User: The target is small nuclear ribonucleoprotein E: MSKKVQKVMVQPINLIFRYLQNRARIQIWLYEQNNLRIEGHIIGFDEYMNLVLDDAQEVHVKNKTKKQLGRILLKGDNITLIQNVAT
The starting binder is a nanobody: DVQLVESGGGLVQPGGSLRLSCAASGFTSSLFSQGWFRQAPGKEREFIGAIIISSGSTFYAVSEKGRFTISRDNSKNTLYLQMNSLRPEDTAVYYCAAARGFSVDDRLMDYWGQGTLVTVSS

A model of the two together, with the target as the first chain:
């Protein structure tokens, strides 16, 4: 039996906006990349899920090192997962 | 396509108030957000704030100190900027912008108005 719970479902673009609105620091996993992730906070996005990230860092997973990138544009077709950074 | 027309700019004394309007027309159903930017002489264009059209959620620049309020009348496709306690440093051209996404960075805005001049002077 289906329930009417559509109103509580999160639309993908609205989740991105909530990260931006809350100034969440997020980690982004990249397409076909196991050792490199991007961290930052979202200050912009478009309809193709291209993101502008501020205070961005390259995260080198195996070495556990980070490289400062500043403000970057990240193409949406390279993104496989976005998650809040637990701190 | 989409056209944005600002109005309501002018000369105002320090401490005064001014309400800017931005009427949107054309293919507005594609828009996700609208916002306000300003550019003072010799400075880069800066983000003031924006609104998500469907939800009415607003977002203001970190530097904004609560003197400005953004609202939208969706039945009129018109964005507003209420500016209170105006200071001489608020003198700028104020731009309405719209996007199919959202950004504090002007490089991701899809549509721009022509701008309206606000001068705060005694």
Where is the site?

Advisor: It spans the target's helical Ile13, Asn14, Phe17, Leu20 and Gln21, strand residues Ile43 through Asp46 and Val52, and loop residues Glu47 and Arg71. Numbering is sequential along each chain, with no antibody scheme. All structures and binding effects here are computed, not measured, and may be mistaken. The starting nanobody has no reliable predicted placement.

User: Does the binder hold up under Arg107 to Glu?

Advisor: Yes, and predicted binding improves. The nanobody now docks convincingly, with Glu107 in CDR3 forming a salt bridge to target Arg71. The old arginine plausibly repelled that positive charge. This mutant becomes the working design.

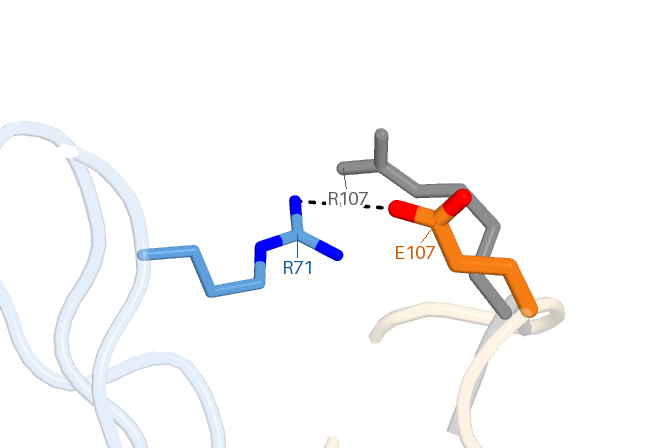
Arg107 to Glu beside target Arg71, with the old binder overlaid on the new pose: old side chain gray, new orange, target blue. Here and below, any dashes link polar atoms that lie close in one sampled model; the description keeps to bonds found in a majority of the models.

User: Are Phe102 to Tyr, Glu107 to Asn and Leu108 to Trp together likely to hurt the interaction?

Advisor: Yes, the prediction is far worse, with no dependable pose. In the working design, Phe102 nestles against target Phe17, Leu20 and Phe45, and Leu108 against target Ile43. An added hydroxyl, a lost salt bridge or tryptophan's bulk could each be responsible.

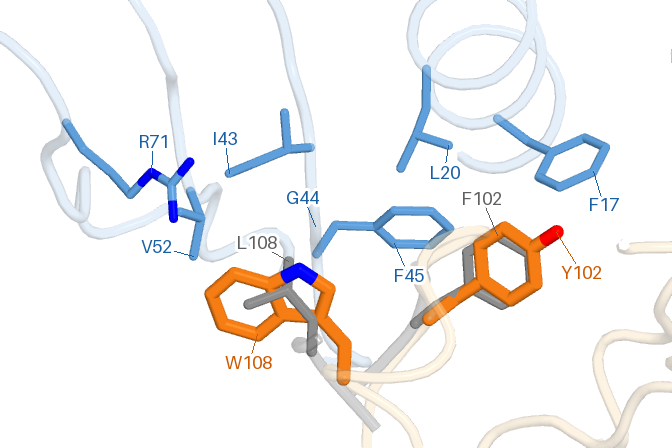
Phe102 to Tyr and Leu108 to Trp, with target residues including Phe17, Leu20, Ile43 and Phe45.

User: With Ser57 to Thr, Arg100 to Lys and Ser103 to Lys, would the complex be more or less stable?

Advisor: Much less stable, as modelled, and its placement becomes uncertain. Binder Ser57 and Arg100 only graze target Gln11 and Asp46, respectively, whereas Ser103 hydrogen-bonds to the backbone of target Ile43. That makes position 103 the likeliest culprit, though the substitutions aren't separated.

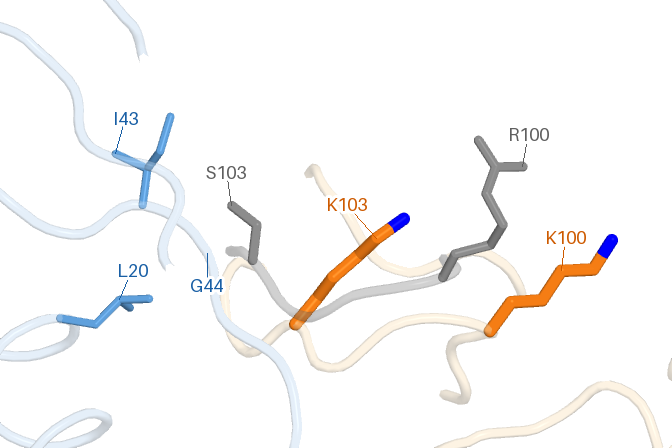
Ser103 to Lys and Arg100 to Lys, with target Leu20, Ile43 and Gly44.

User: Would Ser103 to Glu alone be a step backward?

Advisor: Yes, predicted binding worsens sharply, and no clear pose remains. Serine's small hydroxyl sits right against the backbone of target Ile43. Glutamate is longer, charged and unable to donate a side-chain hydrogen bond, so it probably cannot fit there.

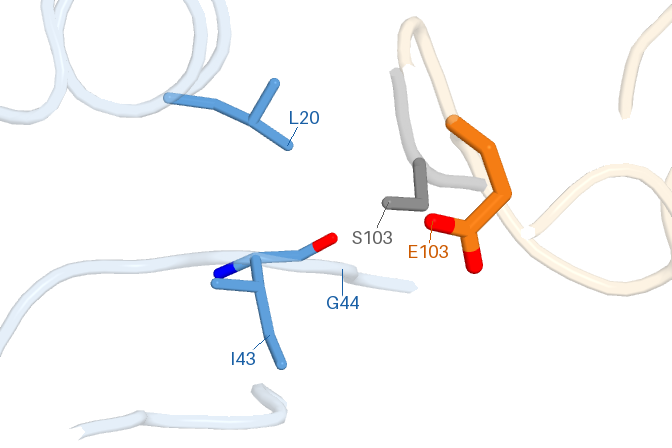
Ser103 to Glu beside target Leu20, Ile43 and Gly44.

User: Does binding survive Arg100 to Lys, Ser103 to Arg and Glu107 to Tyr intact?

Advisor: No, it is predicted to weaken greatly, again without trustworthy docking. The mutant gives up both the serine that bonds to target Ile43 and the charge that pairs with target Arg71. Either loss may matter, and the milder change at 100 can't be judged separately.

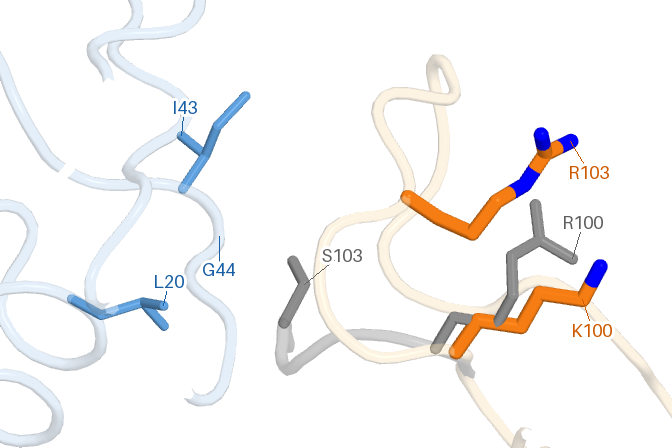
Ser103 to Arg and Arg100 to Lys, overlaid on the earlier pose, with target Leu20, Ile43 and Gly44.

User: Is Gly101 to Leu likely to hurt?

Advisor: No, it is expected to help greatly. This CDR3 glycine only brushes target Phe45 and Asp46, while leucine also reaches target Gly44 and Val52. The contacts remain light, so they explain the gain only partly; leucine may fill spare room or stiffen the loop. Leu101 joins the working design.

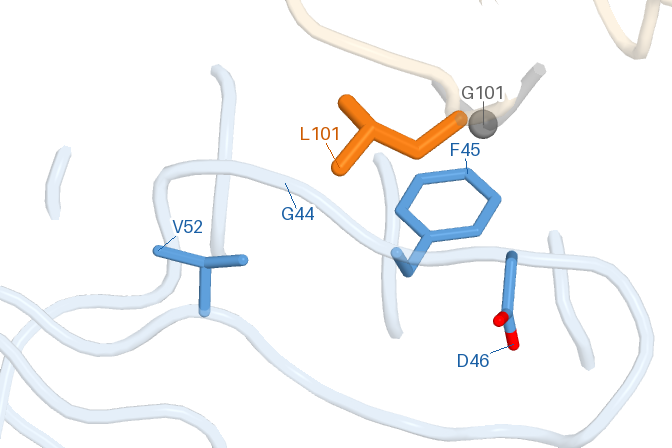
Gly101 to Leu among target Gly44, Phe45, Asp46 and Val52.

User: If Phe102 to Lys goes in, is the complex more or less stable?

Advisor: Far less stable in the prediction, with no settled pose. Phe102 lies against target Phe17, Leu20 and Phe45, and its backbone hydrogen-bonds to that of Phe45. Lysine would bring a charge into this oily patch, presumably at a high cost.

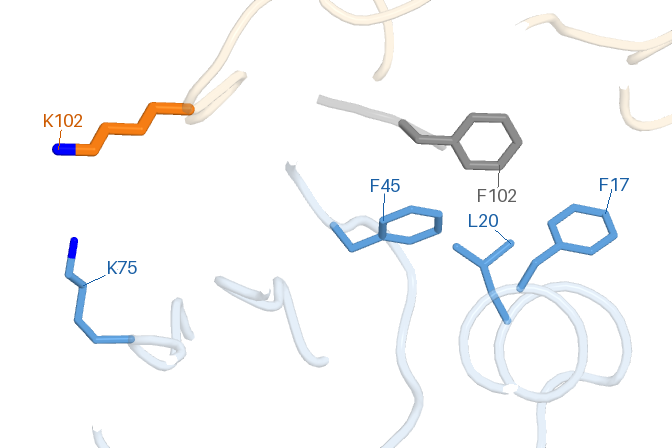
Phe102 to Lys, overlaid on the earlier pose, with target Phe17, Leu20, Phe45 and Lys75.

User: Would Phe102 to Trp set the binder back?

Advisor: Yes, modelled binding is much worse. Tryptophan keeps the same packing partners and the backbone bond, so the contacts don't explain it. Perhaps the larger ring fits only with strain.

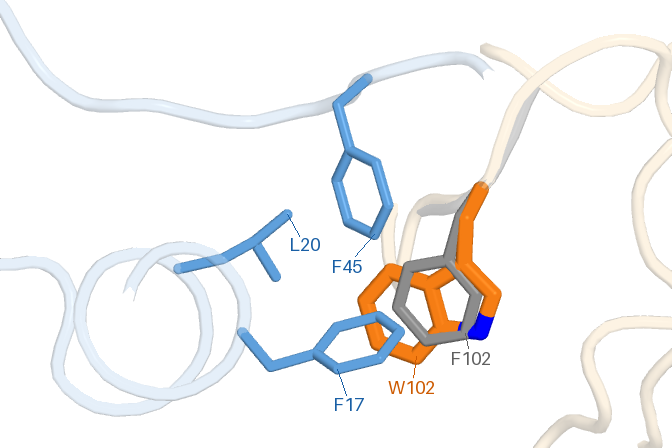
Phe102 to Trp against target Phe17, Leu20 and Phe45.

User: Does binding survive Ser33 to Gly, Ser55 to Met and Phe59 to Ser?

Advisor: Yes, and it is predicted to improve. Position 33 in CDR1 has no lasting target contact either way. In CDR2, Met55 gains hydrophobic packing with target Ile13, and Ser59 touches target Gln21 as well as Phe17, the old ring's partner.

Elsewhere, binder Ile52 and Ser57 settle onto target Phe17, and binder Asp105 forms a salt bridge with target Arg71, while binder Tyr60 loses a backbone hydrogen bond to target Gln21. Removing the ring may let CDR2 sit closer, but this mutant alone cannot assign credit. All three substitutions carry forward.

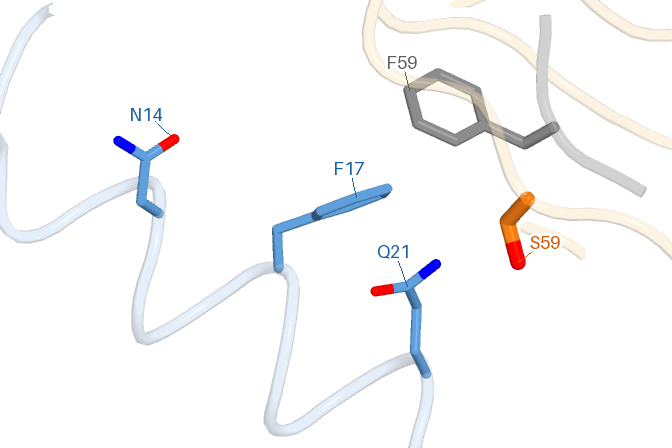
Phe59 to Ser beside target Asn14, Phe17 and Gln21.

User: Is Val104 to Leu likely to harm the interaction?

Advisor: No, the predicted interaction stays about the same. Both hydrophobic side chains rest on target Leu20. Binder Ser59 gains a hydrogen bond to target Gln21 while binder Asp105 loses its salt bridge, possibly an even trade. The working design keeps valine.

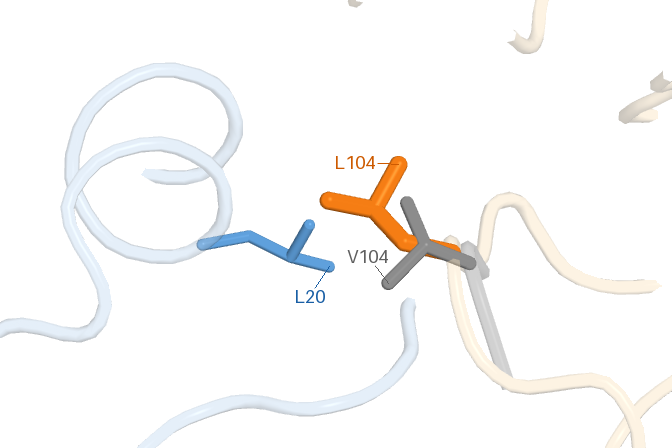
Val104 to Leu beside target Leu20.

User: Would Asp110 to Thr make the complex more or less stable?

Advisor: About equally stable, as computed. Neither residue at this CDR3 position consistently touches the target, which probably explains the indifference. Binder Ser59 again gains a hydrogen bond to target Gln21, without evident benefit. Asp110 stays.

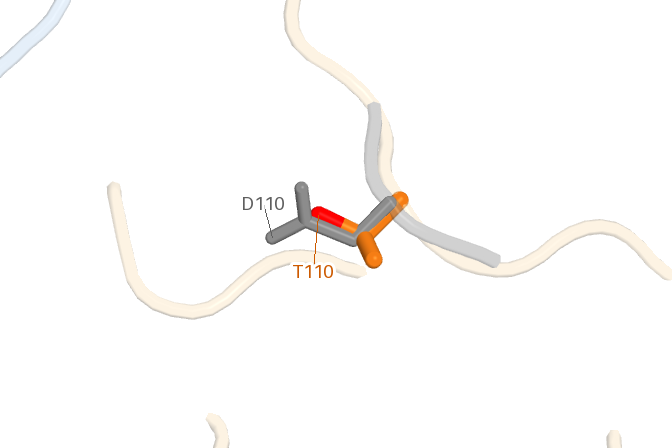
Asp110 to Thr, with no target residue near enough to draw.

User: Would Ser59 to Thr be a step backward?

Advisor: No, the prediction is more like standing still. Threonine, also small and polar, keeps the contacts with target Phe17 and Gln21 and adds a hydrogen bond to the latter. That bond may merely replace one to water. Ser59 is retained.

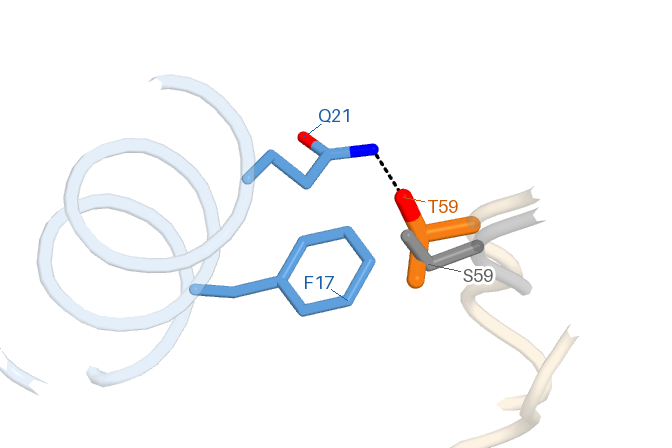
Ser59 to Thr beside target Phe17 and Gln21.

User: Does binding come through Phe32 to Glu intact?

Advisor: No, it weakens severely in the model. This CDR1 ring lies across target Phe45, Asp46 and Glu47. Glutamate keeps only the packing with Asp46 and puts a negative charge near Glu47, so lost surface and repulsion probably both contribute.

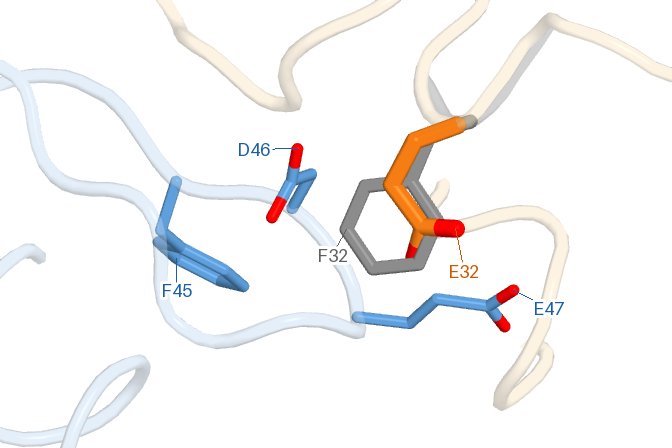
Phe32 to Glu beside target Phe45, Asp46 and Glu47.

User: Is Ser59 to Phe, restoring the original residue, likely to hurt?

Advisor: Yes, it is predicted to hurt badly. Either residue touches target Phe17 and Gln21, so the partners alone give no reason, though the ring may crowd the helix. This reversal isolates position 59: with Gly33 and Met55 present, serine is strongly favored over phenylalanine.

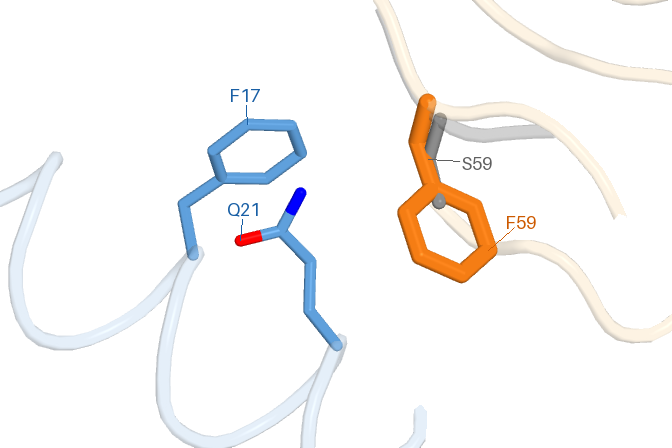
Ser59 to Phe beside target Phe17 and Gln21.

User: With Leu108 to Lys, would the complex be more or less stable?

Advisor: Much less stable, by prediction. Leucine covers target Ile43 and Val52. Lysine keeps only Ile43 and brings a positive charge near target Arg71, whose salt bridge with binder Asp105 disappears. Poorer packing and repulsion are both plausible causes.

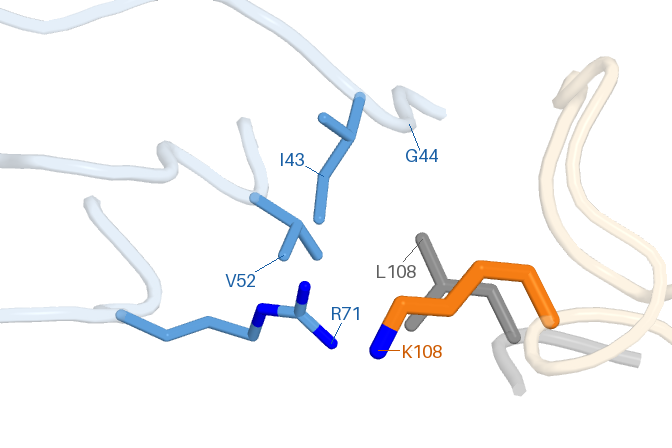
Leu108 to Lys among target Ile43, Gly44, Val52 and Arg71.

User: Would Ser57 to Thr alone lose ground?

Advisor: No, expected binding hardly moves. Both residues lean on target Phe17, so the extra methyl seems tolerated, although binder Ser59 loses its contact with target Gln21. The working design keeps Ser57.

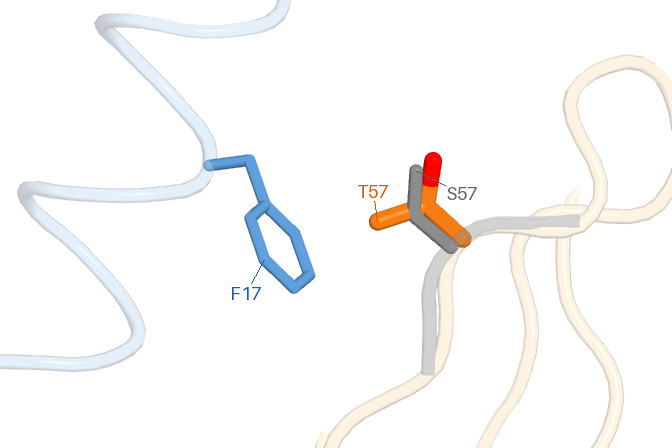
Ser57 to Thr beside target Phe17.

User: Which design comes out best overall?

Advisor: The one combining Arg107 to Glu, Gly101 to Leu, Ser33 to Gly, Ser55 to Met and Phe59 to Ser. It is predicted to bind far better than the start, with a confidently modelled interface.

Its sequence is: DVQLVESGGGLVQPGGSLRLSCAASGFTSSLFGQGWFRQAPGKEREFIGAIIISMGSTSYAVSEKGRFTISRDNSKNTLYLQMNSLRPEDTAVYYCAAARLFSVDDELMDYWGQGTLVTVSS

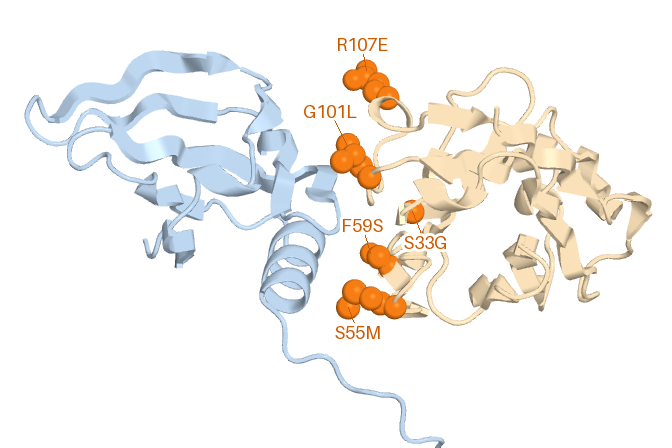
The final complex, target pale blue and binder pale orange, with side chains that differ from the start as orange spheres.

User: What does this target want from a binder?

Advisor: The predictions favor a well-fitted hydrophobic CDR3. Phe102 sits against target Phe17, Leu20 and Phe45, supported by Leu101 on target Phe45 and Asp46, valine or leucine at 104 on target Leu20, and Leu108 on target Ile43 and Val52. Small Ser103 bonds to the target backbone, and acidic Asp105 and Glu107 pair with target Arg71.

Around that core, they favor Phe32 across target Phe45 through Glu47, and Ile52 plus serine or threonine at 57 and 59 against target Phe17. Met55 reaches target Ile13, though its own contribution is untested.

They disfavor lysine or tryptophan at binder position 102, long charged residues at 103, phenylalanine at 59, positive charge near target Arg71 and negative charge near target Glu47.